# Designing a minibinder for a Streptomyces carboxymuconolactone decarboxylase family protein

The target is a carboxymuconolactone decarboxylase family protein from Streptomyces.

Target sequence: MTQRLNLYKAAPDIYKATLALSQQVGQGIDPGLKYLMELRASQINKCAFCIDMHTKDARHHGETEERISLVAAFDEADEFFSEKERAALAFTEAVTVLTDGHVPDAVYERVAKHWTEQEIAQLIGIIAVINTWNRFNVSARTPGGHYKPGQYA

Starting binder sequence: SEEEEAEAEFRELLEEYIEVLKEIFEEFADDPNLFEKLIDVELVRGYSFDQLLEYHRQLMIMFQQLFEPEEAEEAQERLSEVMREIVRVMQ

Backbone model:
């Protein structure tokens, strides 16, 4: 599969601004959960590059294969995900798939039960940013399968 | 204190990181202005260690997109050498 577009060359200012935003989201959020949220959104949007990246980053961070495999069905895996985590993952799904129900009150109330307003803003930021990267990579047909995690260890 | 010494050393290494990053663009980028278009040096200069870790991951991806495969691998390794020293200091 051939990549269509190189955003870094075609519109470096868009990349620069997106990266700056990426650095602001997720502050105070457990990195393991952030990777799982990013993976789940990437699965929904079918972004091969992003699925590859976030799976490998989660594994490199010490995530178990069970939690990686079960994240697509997190709400039926309560032995593997805390309710706090499941609330964030349900929120991830709702914010990713806006067209068929927006963010239902029940989903928002669930996340608000376990997460502060400041934390919820960070969760929204994580979800918005990963959906932005998903759209860039899917539109450009960026191939998946070749990501190398931990290039500082 | 040990914390003050580690932070001071982190800031010195971060300047080296920025310099190496600039050199990578000077050597491999097609567009002589690409560094300034893509890299906000003042923002990076203010990064915490955790922010720099995330930024480094994004730069590894960026190099693969910007440069020929052999150049990307060289860029990744050169910058990662500095990053490994930063990680050692901050652990």
């Amino acid at each position: 599969m051939t990549q269509r577009l190189n955003l870094y060359k075609a519109a470096p200012d868009i990349y620069k601004a997106t990266l700056a935003l990426s650095q602001q989201v997720g502050q105070g959020i457990d990195p393991g959960l952030k990777y799982l949220m990013e993976l789940r959104a990437s699965q929904i949007n079918k972004c091969a590059f992003c699925i590859d990246m976030h799976t490998k980053d989660a594994r490199h961070h010490g995530e178990t294969e069970e939690r990686i495999s079960l994240v697509a069905a997190f709400d039926e895996a309560d032995e593997f995900f805390s309710e706090k985590e499941r609330a964030a993952l349900a929120f991830t799904e709702a914010v990713t798939v806006l067209t068929d129900g927006h963010v239902p009150d029940a989903v928002y109330e669930r996340v608000a039960k376990h997460w502060t307003e400041q934390e919820i803003a960070q969760l929204i930021g994580i979800i918005a940013v990963i959906n932005t990267w998903n759209r860039f990579n899917v539109s450009a047909r960026t191939p998946g399968g070749h990501y190398k995690p931990g290039q500082y260890a | 204190s040990e914390e003050e010494e580690a932070e001071a050393e982190f800031r010195e290494l971060l300047e080296e990181y920025i310099e190496v990053l600039k050199e990578i663009f000077e050597e491999f980028a097609d567009d002589p202005n690409l560094f300034e278009k893509l890299i906000d040096v003042e923002l990076v200069r203010g990064y915490s260690f955790d922010q720099l870790l995330e930024y480094h991951r994004q730069l590894m991806i960026m190099f693969q997109q910007l440069f020929e495969p052999e150049e990307a691998e060289e860029a990744q390794e050169r910058l990662s050498e500095v990053m490994r020293e930063i990680v050692r200091v901050m652990q």

All structures and binding effects described here are computed predictions, and none has been measured.

## 1. Binder position 54

Could you give me your verdict on phenylalanine in place of Glu54, a fourth-helix residue that only grazes the target's Gln23: a help, a hindrance, or neither for predicted binding?

Neither, really. The mutant is about level with the parent sequence, meaning the best design so far, and is not kept. The ring lies against the target's Leu19, Ser22 and Gln23, but the binder's His56 loses a hydrogen bond to the backbone of target Gln151. Gain and loss may cancel.

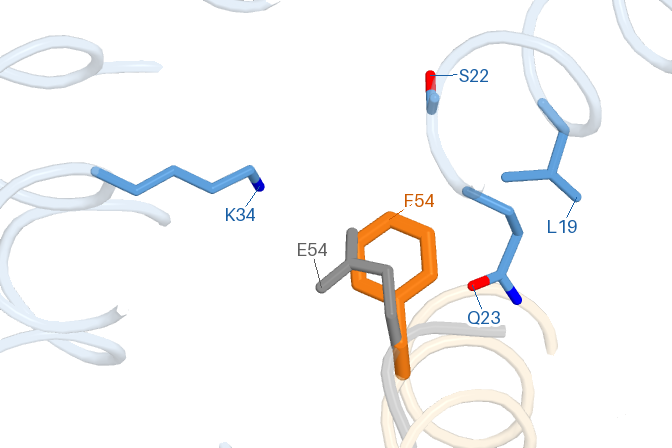
Phenylalanine (orange) in place of Glu54 (gray), with target residues Leu19, Ser22, Gln23 and Lys34 in blue. Here and below, any dashes link polar atoms that lie close in one sampled model; the discussion ignores those that don't recur across predictions.

## 2. Binder position 53

Should I expect arginine in place of Leu53, which rests against the target's Tyr152 from the fourth helix, to leave binding intact or change it?

Change it, for the worse, the prediction says. Arginine finds no lasting contact, and the binder's His56 and Gln76 lose their hydrogen bonds to target Gln151. A compact hydrophobic side chain probably holds the tyrosine ring better than a long, charged one.

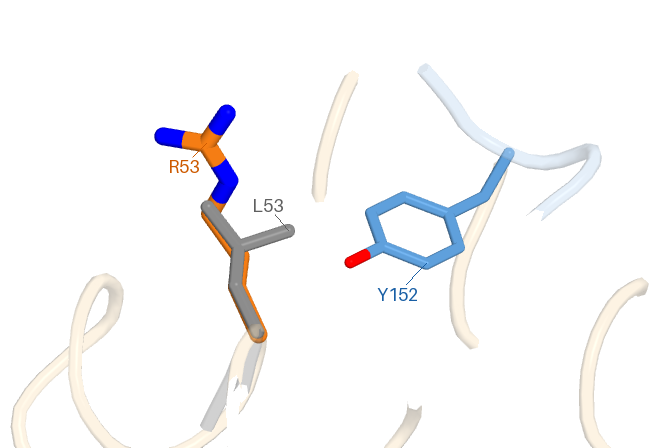
Arginine in place of Leu53, with target Tyr152.

## 3. Binder position 55

Is predicted binding diminished with aspartate in place of Tyr55, which leans on the target's Leu19 from the same helix?

Yes, diminished. Aspartate still touches Leu19 and adds a hydrogen bond to target Gln23, but a small, charged group is probably a poor substitute for an aromatic ring beside leucine.

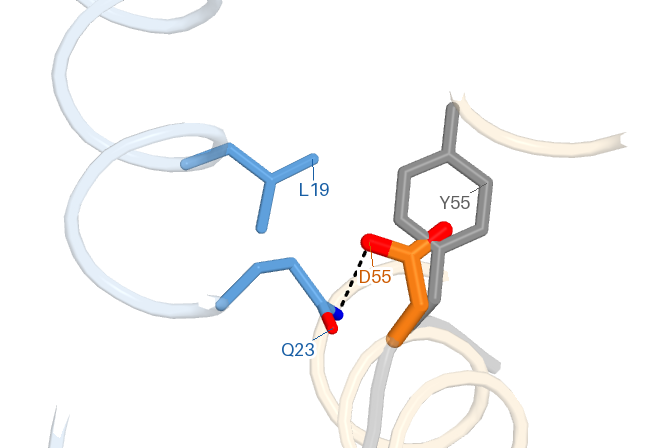
Aspartate in place of Tyr55, with target Leu19 and Gln23.

## 4. Binder position 60

Could I trouble you to assess whether glutamine in place of Met60, a fourth-helix residue lying against the target's Gln151, makes a better or a worse binder?

A worse binder, as modelled. Glutamine hardly reaches Gln151, and the binder's His56 and Gln76 lose their hydrogen bonds to it. Methionine's nonpolar chain may keep this part of the target's tail in position.

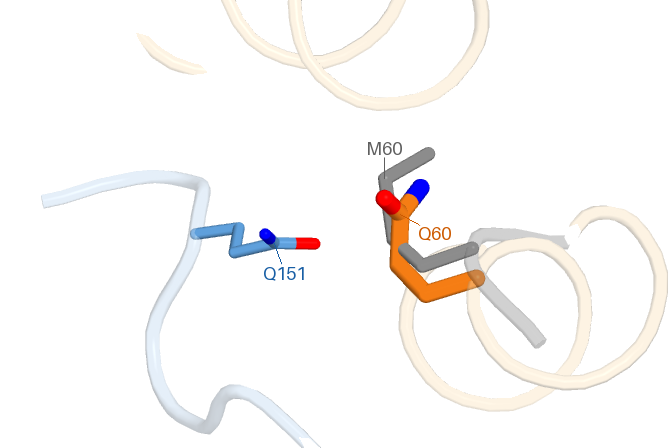
Glutamine in place of Met60, with target Gln151.

## 5. Binder position 37

What is your verdict on arginine in place of Lys37, which touches the target's Pro12 from the second helix: a help, a hindrance, or neither?

Neither: predicted binding is about the same, and lysine stays. Arginine keeps the Pro12 contact and adds a salt bridge to target Asp13. The bridge may be worth little because water competes for both charges.

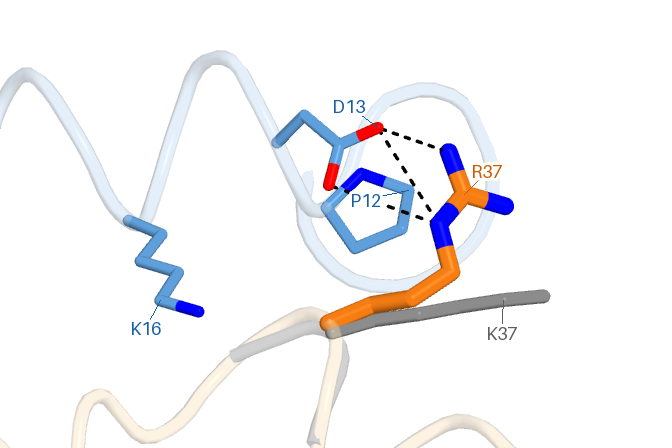
Arginine in place of Lys37, with target Pro12, Asp13 and Lys16.

## 6. Binder position 38

Should I expect glutamate in place of Leu38, a second-helix residue nestled against the target's Pro12 and Tyr15, to leave binding intact or change it?

Change it, and predicted binding is far worse. The mutant has no reliably placed complex from which to read new contacts. The likely cause is that a charge is unwelcome against these largely nonpolar rings.

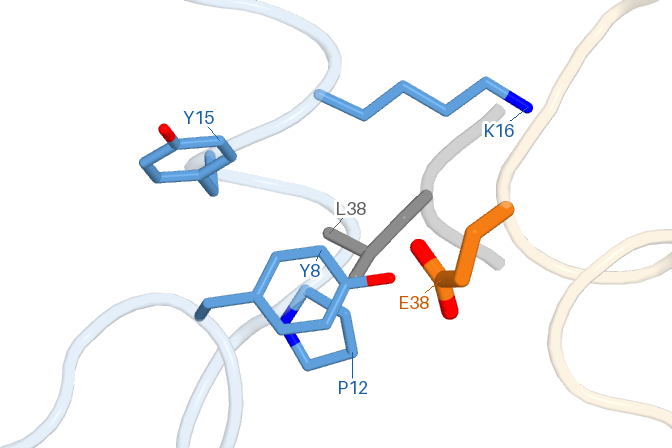
Glutamate in place of Leu38, with target Tyr8, Pro12, Tyr15 and Lys16.

## 7. Binder position 80

Is predicted binding diminished by glutamine in place of Ser80, which hydrogen-bonds from the fifth helix to the backbone of the target's Gln151?

Yes, it is. Glutamine trades that bond for contact with target Tyr152. The binder's His56 also loses its bond to Gln151, while its Tyr55 and Met62 part from target Leu19 and Tyr15. The longer side chain may nudge the whole binder out of position.

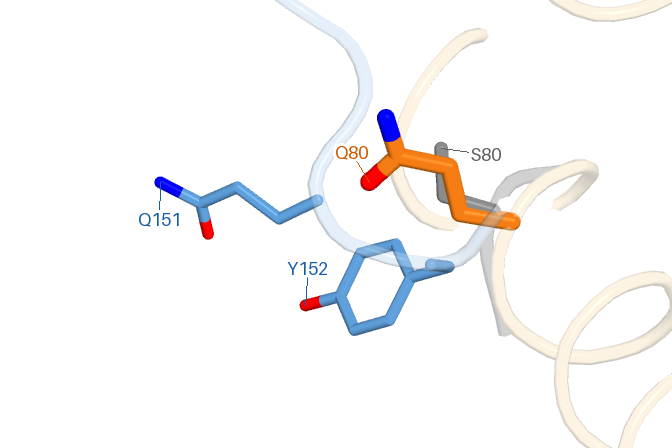
Glutamine in place of Ser80, with target Gln151 and Tyr152.

## 8. Binder position 40

Could you assess whether tyrosine in place of Asp40, a loop residue lying against the target's Lys16, makes a better or a worse binder?

A worse one, by prediction. Tyrosine touches both Lys16 and Ala20 of the target, but the binder's Leu38 and Met62 lose target Tyr15, and its Tyr55 loses Leu19. The bulky ring may gain its own contact at the expense of more valuable packing.

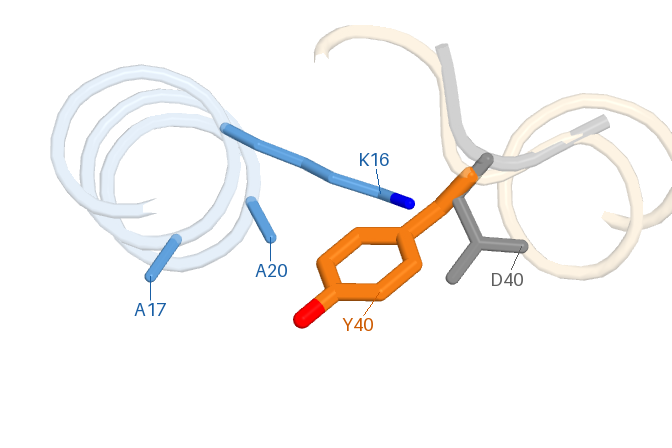
Tyrosine in place of Asp40, with target Lys16, Ala17 and Ala20.

## 9. Binder position 58

Is histidine in place of Gln58, which meets the target's Leu19 from the fourth helix, a help, a hindrance, or neither?

A help to predicted binding, and this mutant becomes the parent sequence. Histidine keeps Leu19 and also reaches target Trp133. Nearby, the binder's Gln51 hydrogen-bonds to the backbone of target Gln23, and its Glu54 forms a salt bridge with target Lys34. A flat ring may fill this partly hydrophobic site better than a flexible amide.

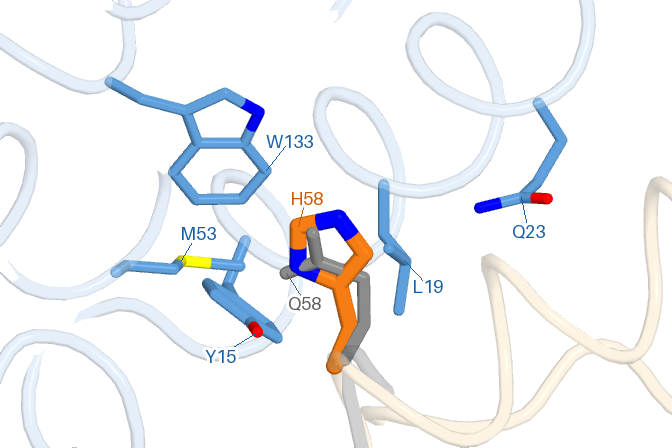
Histidine in place of Gln58, with target Tyr15, Leu19, Gln23, Met53 and Trp133.

## 10. Binder position 38

With His58 present, should I expect glutamate in place of Leu38, still against the target's Pro12 and Tyr15, to leave binding intact or change it?

Change it, for the worse, according to the model. Glutamate only skims the target's Tyr8, Lys9, Pro12 and Lys16, and the binder's Lys37 loses Pro12. Hydrogen bonds rearrange elsewhere, but neither they nor the nearby target lysines appear to make up for the missing hydrophobic contact.

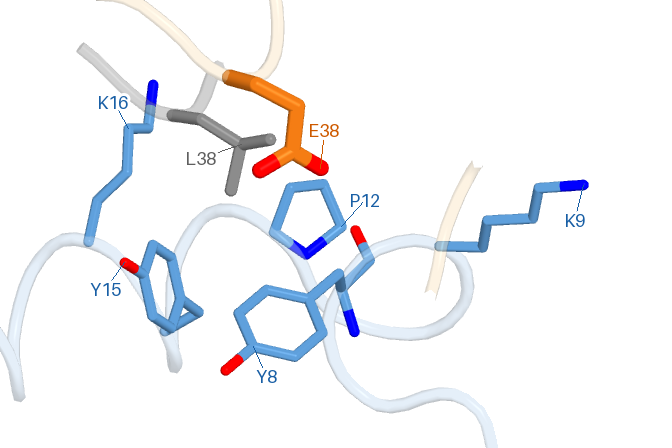
Glutamate in place of Leu38, with target Tyr8, Lys9, Pro12, Tyr15 and Lys16.

## 11. Binder position 60

Is predicted binding of this parent sequence diminished by glutamine in place of Met60, which still lies against the target's Gln151?

Yes, diminished. Contact with Gln151 again fades, along with the hydrogen bonds from the binder's His56 and Gln76. The binder's Arg84 gains a bond to the Gln151 backbone, apparently too little to replace methionine's support.

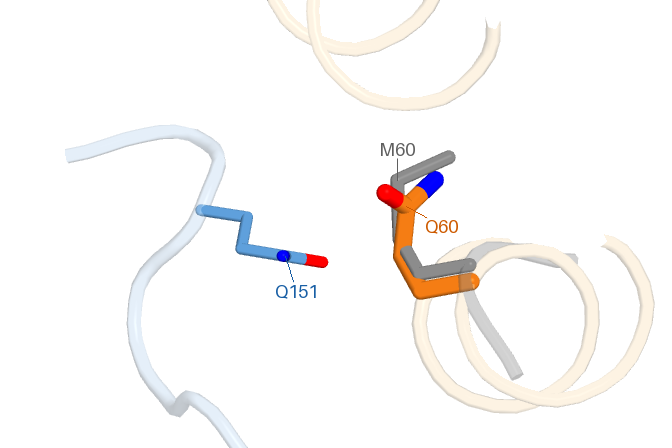
Glutamine in place of Met60, with target Gln151.

## 12. Binder position 54

Could I trouble you to assess phenylalanine in place of Glu54 alongside His58? The glutamate now touches the target's Gln23 and pairs with its Lys34, close to the like charge of its Glu38. Is the result a better or a worse binder?

A better binder, as predicted, and it becomes the parent sequence. The ring settles against target Ser22 and Gln23, and the binder's Gln51 takes over from its Tyr47 in resting against Gln23. Added packing and relief from charge repulsion probably outweigh the lost salt bridge. The same substitution was neutral with Gln58, so its value appears to depend on its neighbors.

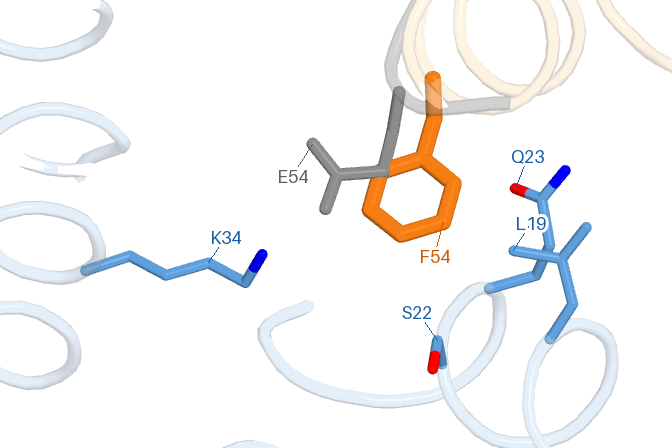
Phenylalanine in place of Glu54, with target Leu19, Ser22, Gln23 and Lys34.

## 13. Binder position 39

Could you give me your verdict on valine in place of Ile39, a loop residue that just brushes the target's Lys16: a help, a hindrance, or neither?

Neither, in the prediction, so isoleucine stays. Valine brushes Lys16 just as lightly, suggesting that the interface makes little use of the extra carbon. The binder's Arg57 comes near the like charge of target Lys34, with no evident cost.

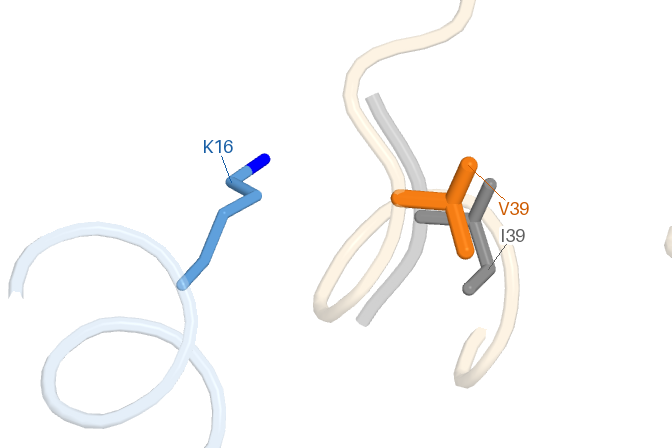
Valine in place of Ile39, with target Lys16.

## 14. Binder position 17

Should I expect phenylalanine in place of Tyr17, a first-helix residue with no lasting target contact, to leave binding intact or change it?

Change it, for the better, the model says, and this mutant becomes the parent sequence. Phenylalanine makes no lasting target contact either. Around target Gln151, the binder's His56 and Gln76 gain packing contacts, and its Arg84 bonds to the backbone as His56 and Ser80 let go of it. The contacts do not readily explain the gain, though removing the hydroxyl may alter how the binder's own helices fit together.

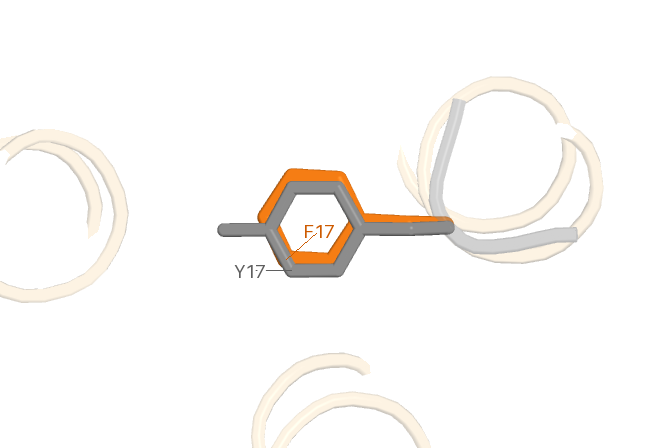
Phenylalanine in place of Tyr17, with no target residue near enough to draw.

## 15. Binder position 61

Is predicted binding diminished by phenylalanine in place of Ile61, which fits against the target's Phe49, Met53 and Tyr147 from the fourth helix?

Yes, greatly. The ring keeps Phe49 and reaches target Tyr8 but loses Met53 and Tyr147. The binder's Leu53, His56 and Arg57 also lose contacts. This hydrophobic site probably suits a branched side chain and cannot seat a broad, rigid ring.

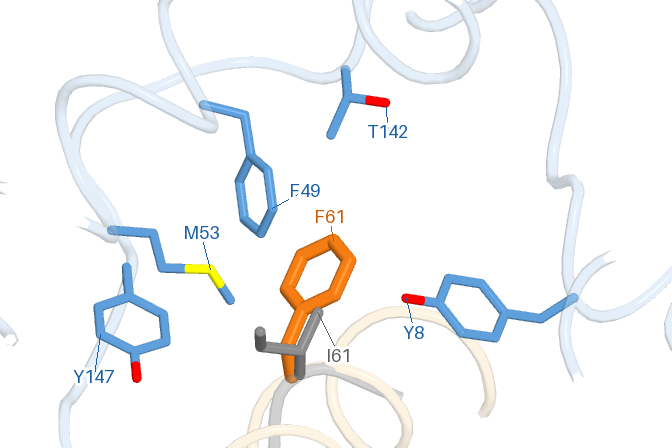
Phenylalanine in place of Ile61, with target Tyr8, Phe49, Met53, Thr142 and Tyr147.

## 16. Binder position 84

Does tryptophan in place of Arg84 make a better or a worse binder? From the fifth helix, the arginine hydrogen-bonds to the backbone of the target's Gln151 and lies along its Tyr152 and Ala153.

A far worse binder, by prediction. Tryptophan retains only Tyr152, and the binder's Arg57 loses both its contact with target Met53 and its salt bridge to target Asp57. Arginine's reach and hydrogen-bonding tip probably suit the end of the target chain better than a stiff ring.

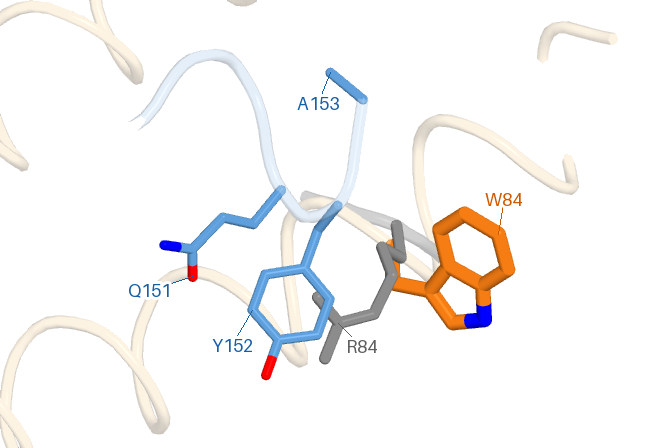
Tryptophan in place of Arg84, with target Gln151, Tyr152 and Ala153.

## 17. Binder position 39

With Phe17 present, is valine in place of Ile39, still only grazing the target's Lys16, a help, a hindrance, or neither?

Neither, really: predicted binding stays comparable, and the substitution is not kept. Valine makes the same faint contact and nothing else shifts, consistent with a position on the fringe of the interface.

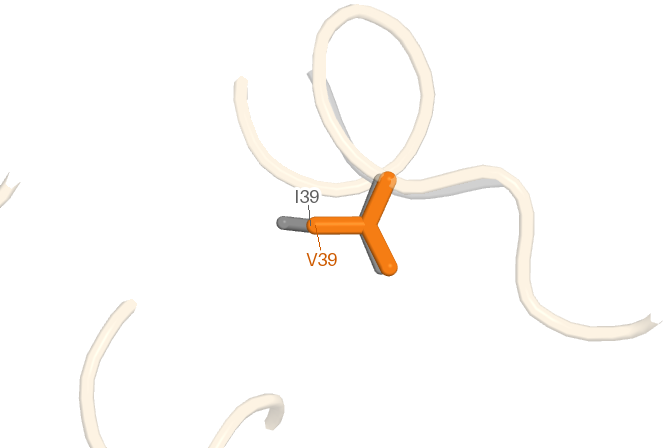
Valine in place of Ile39, with no target residue near enough to draw.

## 18. Binder position 76

Should I expect lysine in place of Gln76, which rests against the target's Gln151 from the fifth helix, to leave binding intact or change it?

Change it, for the worse, as computed. Lysine scarcely meets Gln151, the binder's Gln64 loses a hydrogen bond to the backbone of target His146, and its Leu38 loses target Tyr8. A neutral amide may sit more comfortably here than a positive charge, given the target's nearby Lys148.

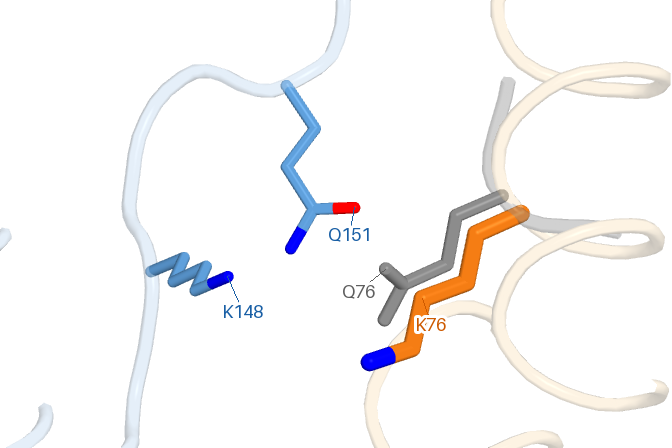
Lysine in place of Gln76, with target Lys148 and Gln151.

## The overall best design

Mutant 14 is the best, carrying His58, Phe54 and Phe17. It is predicted to bind far better than the starting design, with a confidently modelled interface.

Final binder sequence: SEEEEAEAEFRELLEEFIEVLKEIFEEFADDPNLFEKLIDVELVRGYSFDQLLFYHRHLMIMFQQLFEPEEAEEAQERLSEVMREIVRVMQ

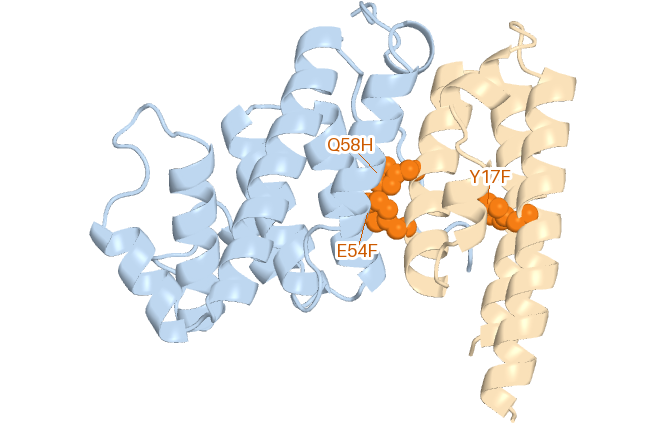
The final complex, with the target in pale blue, the binder in pale orange and the side chains that differ from the start as orange spheres.

## What does this target want from a binder?

The predictions favor hydrophobic cover for the target's stretch from Tyr8 to Gln23. The binder's Leu38, Met62 and Leu66 supply it near Tyr8, while the rings of Phe54, Tyr55 and His58 gather around Leu19. Phe54 pays off only once His58 is present. Binder position 61 favors branched isoleucine against the target's Phe49, Met53 and Tyr147.

At the target's tail, Gln151 to Ala153, the predictions favor nonpolar Leu53 and Met60 on the binder, together with small Ser80, neutral Gln76 and long, hydrogen-bonding Arg84. The binder's Asp30 and Arg57 form salt bridges with target Lys9 and Asp57, and its Gln65 hydrogen-bonds to target Gln3 and Asn6, though these positions were not varied. Away from the interface, phenylalanine is favored over tyrosine at 17, while positions 37 and 39 tolerate conservative substitutions.

The predictions argue against the charges tried at binder positions 38, 53, 55 and 76, a polar amide at 60, a longer side chain at 80, and bulky rings at 40, 61 and 84. An extra contact is of little predicted value when it disturbs the packing already in place.